# Substitutions in a minibinder against an isochorismatase-like protein

The target is the isochorismatase-like domain-containing protein from Adineta steineri.

Target sequence: MPSESTDPHDRVANNQNTALLLIDIINHFEFDDNEELLETIDEMGKHIASLKEAAYKAGMPIIYVNDNFGKWRSDFHTVTDYVIKENTRGKHLAELLLPNDEDYFILKPKHSGFYCTPLDILLNHLGIKTLILTGLAGNCCVLFTANDAYMRNFKLIIPKDCIGSNTRKENDQALKQMECILKADTRSSTEIIKEFKNMKPKKKTDDEKKSSEIIRK

Starting binder sequence: GDDDDDDDEDLEEAEERLERLIEQEIKRIEDRIQAAADAGELDRPRLQRALRQLTRYRMDLLEIRRRR

Backbone model:
């Protein structure tokens, strides 16, 4: 039976109501039991970078939602500088996914990107109805943010190769939970990016028509 | 004693006043965001500054409420 969420293709195709969130990507990795995650972090980062580039081309807003790591009065640049300049375990990931001038930044005090943050205000202003969630950790901040987004009626896309958890088992369990309960699309980033290519390029068609008309004359 | 009771009540009243002032500032900023958006005058730098202000105030509010 079709679900009430079965028509997201019309919304995505007709307007830019999708945003890409990078959760806790600027990270120092100074927590316990992250050795397995660190082994896979570069591959995850490459997938997120490809997704971010495709999202830019599709005109999607990019929003970093990041823990402040106790630097409460800091801005996002201070958190980024700390991760990179202190040569933390997270330096390579942060350098791969450095924010651009066009990106938005939300600092969060707890697991969910919505809890005590203005993320909802930003998303409402941007007219967003669909969220692509990426980052760390799949079974923690990503999961908590996804739950809050679901309750706020956001459609969820959570590419399975763009989130990471301390272990593969914890990551797989979180993905299954979000797919089954939150109706998240958990296909690979490569498959998700192909959906961006289904949008029709209106300006190319107009330019081609004008060019043909000139040549005929 | 009585001095201790007065001091505790004064501190609780001061925290409640601060909480209300912060809530008022949050609402003021939210209203200004909406008004600027309605007027077509809310660009990305202005929005980002407002979001930073809101984050700061919401964190202050969280800290006050955590002490309960």
């Amino acid at each position: 039976m079709p679900s009430e969420s079965t028509d997201p293709h019309d919304r995505v195709a007709n307007n830019q109501n999708t945003a890409l969130l990078l959760i806790d990507i600027i990270n120092h990795f100074e927590f316990d039991d992250n050795e397995e995650l660190l082994e896979t972090i570069d591959e995850m980062g490459k997938h997120i970078a490809s997704l971010k580039e495709a999202a830019y081309k599709a005109g999607m807003p990019i929003i970093y939602v990041n823990d402040n790591f106790g630097k409460w009065r800091s801005d996002f640049h201070t958190v980024t500088d700390y991760v990179i300049k202190e040569n933390t375990r997270g330096k390579h990931l942060a350098e791969l996914l450095l924010p651009n001038d066009e990106d938005y930044f939300i600092l969060k005090p707890k697991h969910s990107g919505f809890y005590c943050t203005p993320l909802d205000i930003l998303l409402n202003h941007l007219g967003i109805k669909t969220l692509i969630l990426t980052g760390l950790a799949g079974n923690c901040c990503v999961l908590f943010t996804a739950n809050d987004a679901y309750m706020r009626n956001f459609k969820l896309i959570i590419p399975k190769d763009c989130i990471g958890s301390n272990t593969r088992k914890e990551n797989d369990q979180a993905l299954k939970q979000m797919e089954c309960i939150l109706k998240a699309d958990t296909r690979s980033s490569t498959e998700i990016i192909k959906e961006f290519k289904n949008m029709k390029p209106k300006k190319k068609t107009d330019d081609e028509k004008k060019s043909s008309e000139i040549i005929r004359k | 004693g009585d001095d201790d009771d007065d001091d505790d009540e004064d501190l609780e009243e001061a925290e409640e006043r601060l909480e209300r002032l912060i809530e008022q500032e949050i609402k003021r900023i939210e209203d200004r965001i909406q008004a600027a958006a309605d007027a077509g005058e809310l660009d990305r730098p202005r929005l980002q500054r407002a979001l930073r202000q809101l984050t700061r105030y919401r964190m202050d509010l969280l800290e006050i409420r955590r002490r309960r």

All structures and effects on binding described here are computed predictions, not laboratory measurements.

## Variant 1

With Arg44Phe, in the binder's second helix, predicted affinity falls. Arginine hydrogen bonds to the backbone of target Asp101 and rests against Glu102 and Tyr104. Phenylalanine touches target Glu102, Asp103 and Tyr104, but its ring cannot donate that hydrogen bond. This acidic loop probably prefers a positively charged donor. The starting design remains the incumbent, the best design so far.

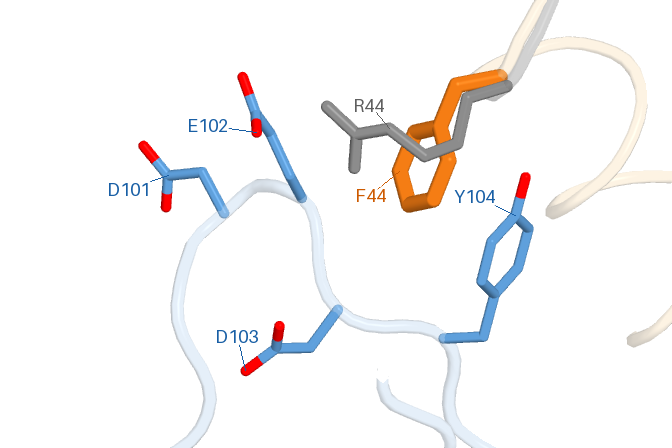
Arg44Phe beside target Asp101 to Tyr104, with the old side chain in gray, the new one in orange and target residues in blue. Only one of the repeated predictions is pictured each time, with dashes for its possible hydrogen bonds; some don't hold up in repeat predictions, and the text doesn't count them.

## Variant 2

Glu30Val in the first helix, with Met59Val and Leu62Gly in the second, is predicted to diminish binding. In the incumbent, Glu30 meets target Ile121, Met59 meets target Trp72 and Pro109, and Leu62 meets target Pro109 and Tyr115. The variant cannot be placed reliably, so its contacts are unknown. Smaller side chains may cover less surface, and glycine may loosen the helix. None of the three is kept.

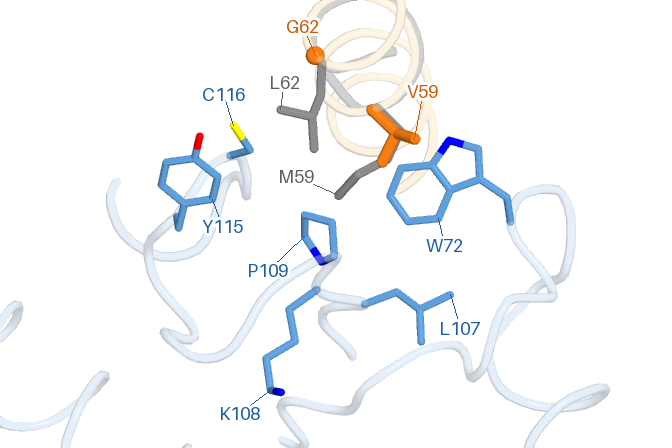
Met59Val and Leu62Gly, overlaid on the incumbent's pose near target Trp72, Pro109 and Tyr115.

## Variant 3

Arg44Val, Gln48Glu and Met59Glu change the second helix together, and predicted affinity falls sharply. The original residues reach target Asp101, Glu102, Tyr104, Phe105, Trp72 and Pro109; the variant has no dependable bound arrangement. Removing a positive charge and adding a negative one near the target's acidic loop is a plausible cause, though the substitutions cannot be separated. The incumbent stands.

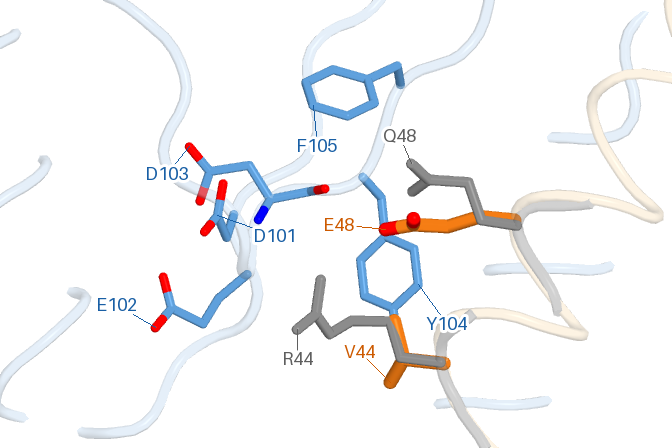
Arg44Val and Gln48Glu, overlaid on the incumbent's pose beside target Asp101 to Phe105.

## Variant 4

Combining Ala37Ser in the first helix, Leu42His in the connecting loop and Leu51Lys in the second helix greatly decreases predicted affinity. The incumbent's Ala37 grazes target His125, Leu42 lies against it, and Leu51 covers target Pro118 and Leu122. The new placement is uncertain, but burying a charged lysine on this nonpolar face of the target helix would likely be costly. The variant is dropped.

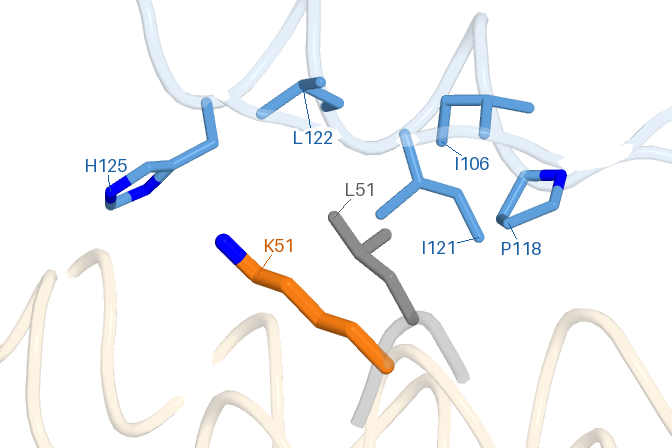
Leu51Lys, overlaid on the incumbent's pose near target Ile106, Pro118 and Leu122.

## Variant 5

With Arg58Met, in the second helix, predicted affinity rises. Arginine contacts target Cys116 and Thr117 and hydrogen bonds to the Thr117 backbone. Methionine gives up that bond, retains both neighbors and also reaches target Pro118. Elsewhere, binder Arg44 gains a hydrogen bond to the backbone of target Asp103. A flexible, uncharged chain seems to suit the surface around Pro118 better. This variant becomes the incumbent.

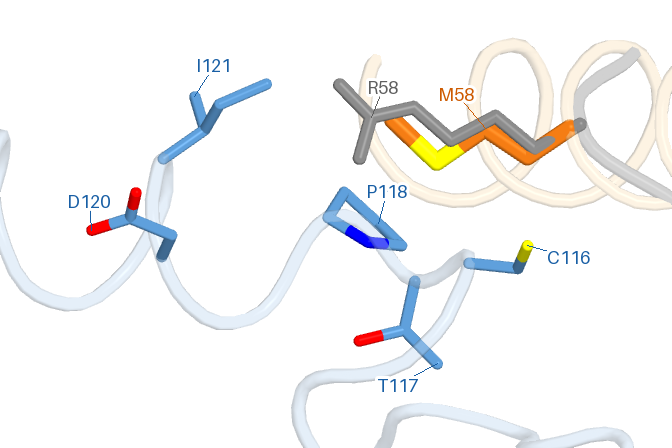
Arg58Met beside target Cys116, Thr117 and Pro118.

## Variant 6

Together, Glu30Ile, Arg44Lys and Gln48Lys are predicted to boost binding. Binder position 30 still meets target Ile121, now with a hydrophobic side chain. Lys44 replaces arginine's hydrogen bonds to the target Asp101 and Asp103 backbones with a backbone hydrogen bond and a salt bridge to Glu102. Lys48 takes over those two vacated partners, giving up glutamine's bond to the target Phe105 backbone.

Two positive charges now face the acidic loop, which may explain the gain, although Ile30 could also contribute. All three are carried forward.

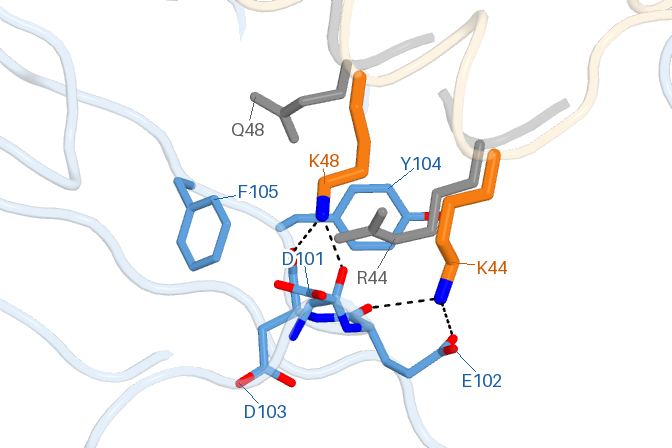
Arg44Lys and Gln48Lys beside target Asp101 to Phe105.

## Variant 7

Met59Phe leaves predicted affinity essentially unchanged. Both side chains lie against target Leu107, Lys108 and Pro109, and the ring exchanges a contact with target Asn68 for one with Trp72. The site appears to accept either hydrophobic shape. The incumbent keeps methionine.

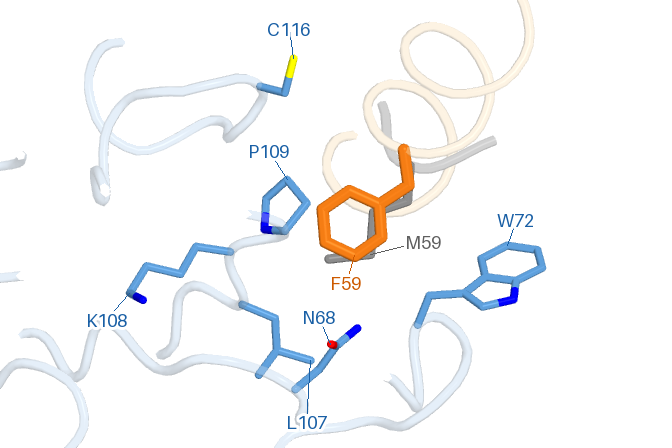
Met59Phe among target Asn68, Trp72 and Leu107 to Pro109.

## Variant 8

Leu54Lys, in the second helix, is predicted to diminish binding severely. Leucine sits against target Pro118, whereas the lysine variant finds no trustworthy placement. As a lone substitution, this shows that position 54 is sensitive, probably because a charged group is poorly accommodated against the nonpolar proline ring. Leucine stays.

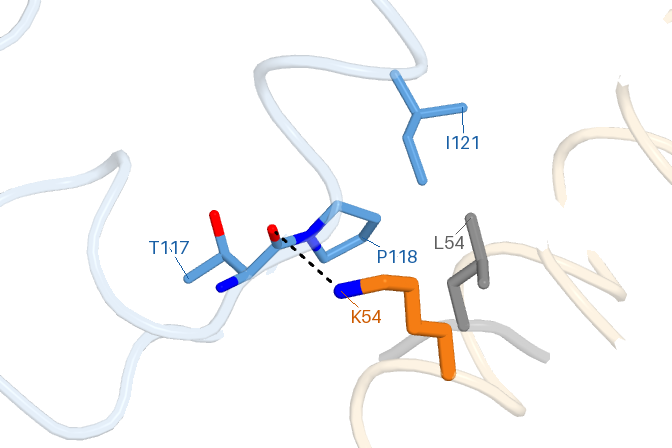
Leu54Lys near target Thr117, Pro118 and Ile121.

## Variant 9

When Ala37His, Leu54Val and Arg66Tyr enter together, predicted affinity decreases. His37 turns a glancing contact with target His125 into packing and a hydrogen bond. Val54 still meets target Pro118, and Tyr66 brushes target Tyr115, where arginine had no stable partner. Binder Glu63 gains a salt bridge to target Arg73, but binder Met58 loses Pro118. Poorer coverage of that proline may outweigh the added polar contacts. The incumbent is retained.

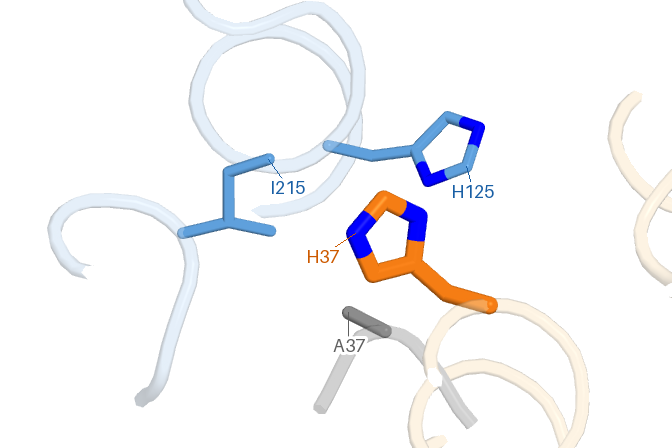
Ala37His with target His125 and Ile215.

## Variant 10

This variant carries Leu42Ser, Met58Ile and Met59Asp, and its predicted affinity falls steeply. In the incumbent, these positions respectively cover target His125, the stretch from Cys116 to Pro118, and the surface around Pro109. No reliable complex emerges for comparison. Making two hydrophobic contacts small and polar could be responsible, as could the branched shape of isoleucine. All three are discarded.

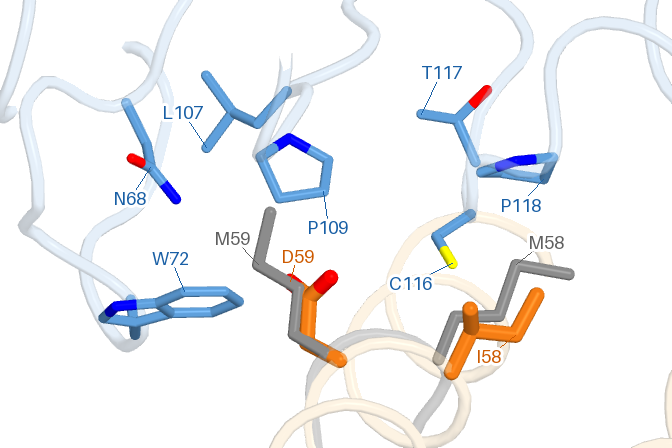
Met59Asp and Met58Ile, overlaid on the incumbent's pose near target Pro109, Cys116 and Pro118.

## Variant 11

With Asp43Thr in the loop, and Thr55Asn and Leu62Ala in the second helix, predicted affinity increases. Thr55 only skims target Leu107 and Pro118; asparagine packs against both and hydrogen bonds to the Leu107 backbone. Ala62 preserves leucine's contacts with target Pro109 and Cys116. Position 43 has no lasting contact in either form, and binder Leu47 loses target Tyr104.

The new bond to the target strand is the most visible explanation, but its effect is not isolated, and removing a negative charge at 43 might also help. This variant is the new incumbent.

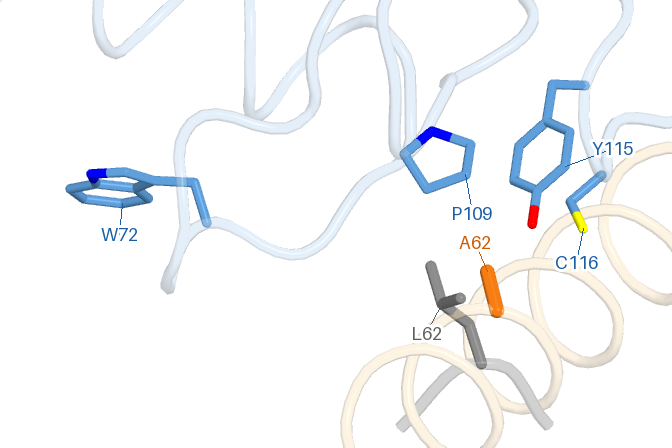
Leu62Ala beside target Trp72, Pro109, Tyr115 and Cys116.

## Variant 12

Leu51Phe brings a large decrease in predicted affinity. The ring keeps leucine's partners, target Pro118 and Leu122, and adds Tyr104 and Ile106, but the binder shifts. Binder Asn55 loses target Pro118, and Met58 leaves target Cys116 and Thr117 for Pro109. New contacts elsewhere, including binder Gln34 with target Ile121, do not compensate. Phenylalanine seems too bulky to fit without displacing its neighbors, so leucine stays.

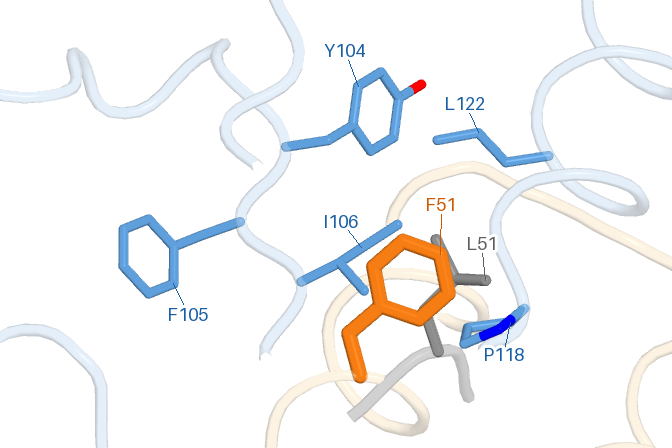
Leu51Phe among target Tyr104, Ile106, Pro118 and Leu122.

## Variant 13

After Leu21Tyr, in the first helix, predicted affinity holds about level. Neither side chain makes a persistent contact with the target, consistent with a position outside the interface. The substitution is not adopted.

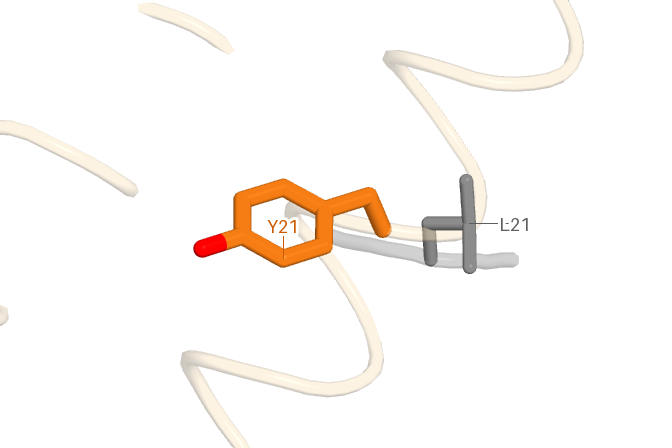
Leu21Tyr, with no target residue near enough to draw.

## Variant 14

Lys48Phe, Leu51Val and Met59Glu are jointly predicted to diminish binding greatly. The binder adopts a different pose. Phe48 lacks lysine's hydrogen bonds to target Asp101 and Asp103 and merely grazes Ile215. Val51 only brushes target Phe105 and Pro118, where leucine covers Pro118 and Leu122. Glu59 leaves the target Pro109 area to meet Trp72 and form a salt bridge with Arg73, apparently a poor exchange for the lost anchors. The incumbent stands.

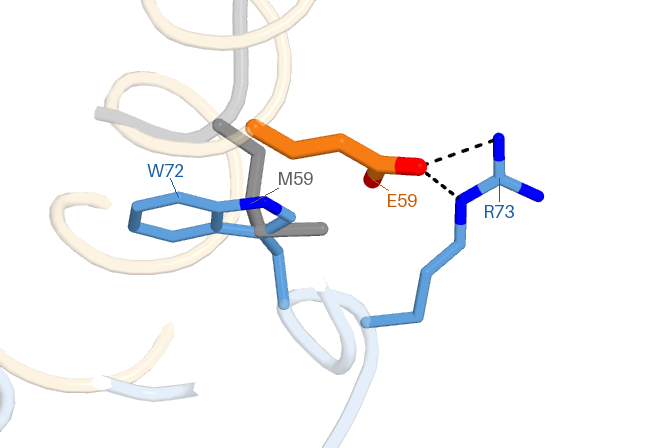
Met59Glu near target Trp72 and Arg73, with the old binder overlaid on the new pose.

## Variant 15

With Leu42Gln, Met58Arg and Met59Phe, predicted affinity falls markedly. Gln42 retains the contact with target His125. Arg58 loses target Pro118 but gains a backbone hydrogen bond to Thr117 and a salt bridge to Asp120. Phe59 exchanges target Asn68 and Lys108 for Trp72. Packing of binder Lys44 against target Glu102, and of Ala62 against target Pro109, also disappears.

Undoing Arg58Met probably contributes, since that substitution helps on its own, but the contacts do not clearly account for so large a loss. Nothing is kept.

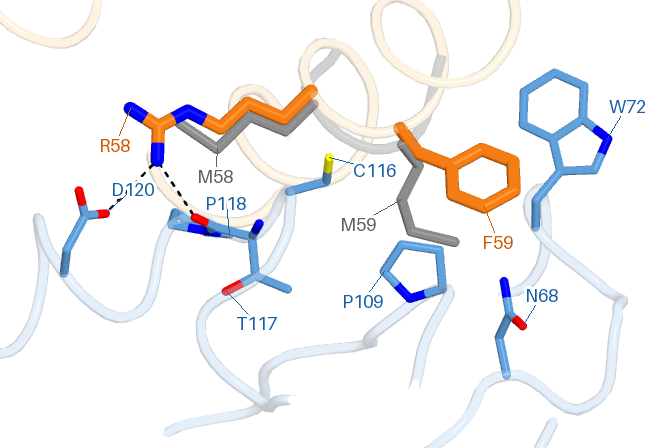
Met59Phe and Met58Arg near target Trp72, Pro109, Thr117 and Asp120.

## Variant 16

Arg66Ala, near the end of the second helix, makes no appreciable difference to predicted affinity. Neither residue engages the target consistently, so this charge appears dispensable. The incumbent retains arginine.

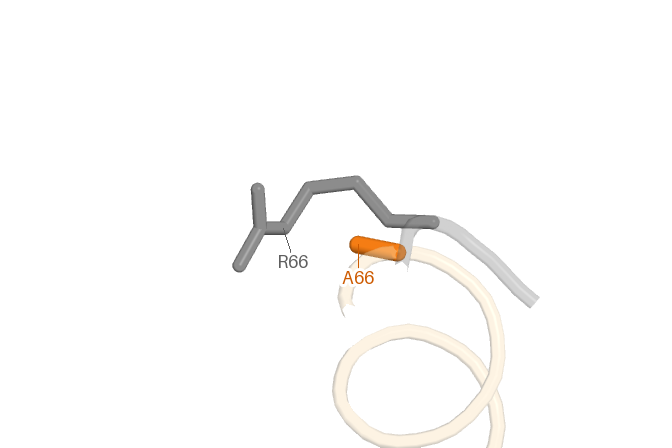
Arg66Ala, with no target residue close enough to show.

## Variant 17

Leu54Trp, Asn55Val and Met59Tyr together decrease predicted affinity drastically. The incumbent uses these positions to cover target Pro118, Leu107 and the Pro109 area, while the variant's position on the target is unresolved. Valine's side chain cannot reproduce the hydrogen bond to Leu107, and tryptophan may crowd Pro118, but neither cause is established. The variant is set aside.

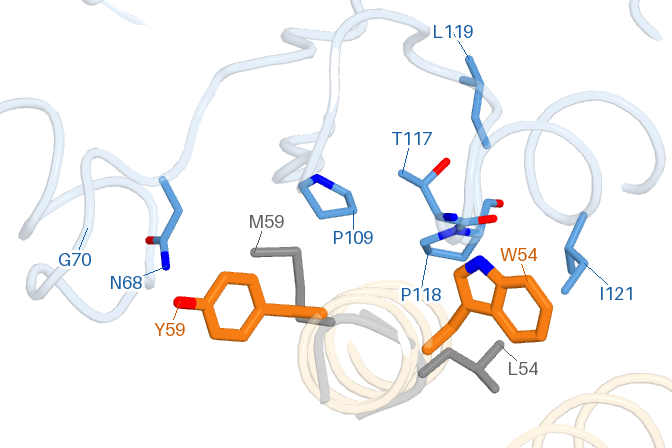
Met59Tyr and Leu54Trp, overlaid on the incumbent's pose near target Asn68, Pro109 and Pro118.

## Variant 18

For Ile30Lys, Ala37Glu and Lys48Gly combined, predicted affinity falls. Lys30 still contacts target Ile121, and Glu37 meets target His125 more fully than alanine does. Gly48 loses the hydrogen bonds to target Asp101 and Asp103 and the packing against Tyr104. That loss is a likely cause, though a charge beside Ile121 may add to it. The incumbent is unchanged.

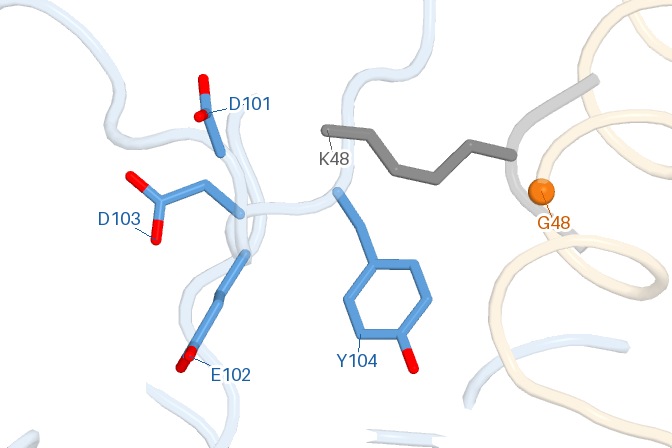
Lys48Gly beside target Asp101 to Tyr104.

## The resulting design

Variant 11 is the best overall, with predicted affinity far above that of the start and a confidently modelled interface. It carries Glu30Ile, Asp43Thr, Arg44Lys, Gln48Lys, Thr55Asn, Arg58Met and Leu62Ala.

Final binder sequence: GDDDDDDDEDLEEAEERLERLIEQEIKRIIDRIQAAADAGELTKPRLKRALRQLNRYMMDLAEIRRRR

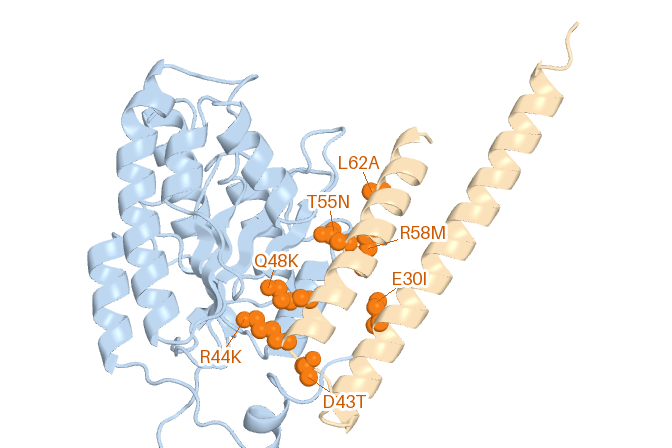
The whole final complex, with the target in pale blue, the binder in pale orange and side chains that differ from the start as orange spheres.

## What this target wants from a binder

The predictions favor medium-sized hydrophobic side chains around target Pro118: leucine at binder positions 51 and 54, and methionine at 58. Single substitutions support each choice, arguing against phenylalanine at 51, lysine at 54 and arginine at 58. Binder Ile30, Ile33 and Leu42 extend this nonpolar cover to target Ile121 and His125.

At the target's acidic loop, Asp101 to Asp103, the models favor positively charged hydrogen bond donors, here Lys44 and Lys48. Binder Asn55 adds a bond to the target Leu107 backbone. These three residues arrive in combined variants, so their individual benefits are less certain.

Near target Pro109, binder position 59 accepts methionine or phenylalanine, and alanine suffices at 62. Acidic residues at 59 and glycine at 48 or 62 appear only in combinations predicted to bind less well, which suggests avoiding them. Positions 21 and 66 are indifferent to the single substitutions tried. Above all, the predictions favor preserving the fit around Pro118, since added salt bridges or aromatic contacts do not rescue the variants that disturb it.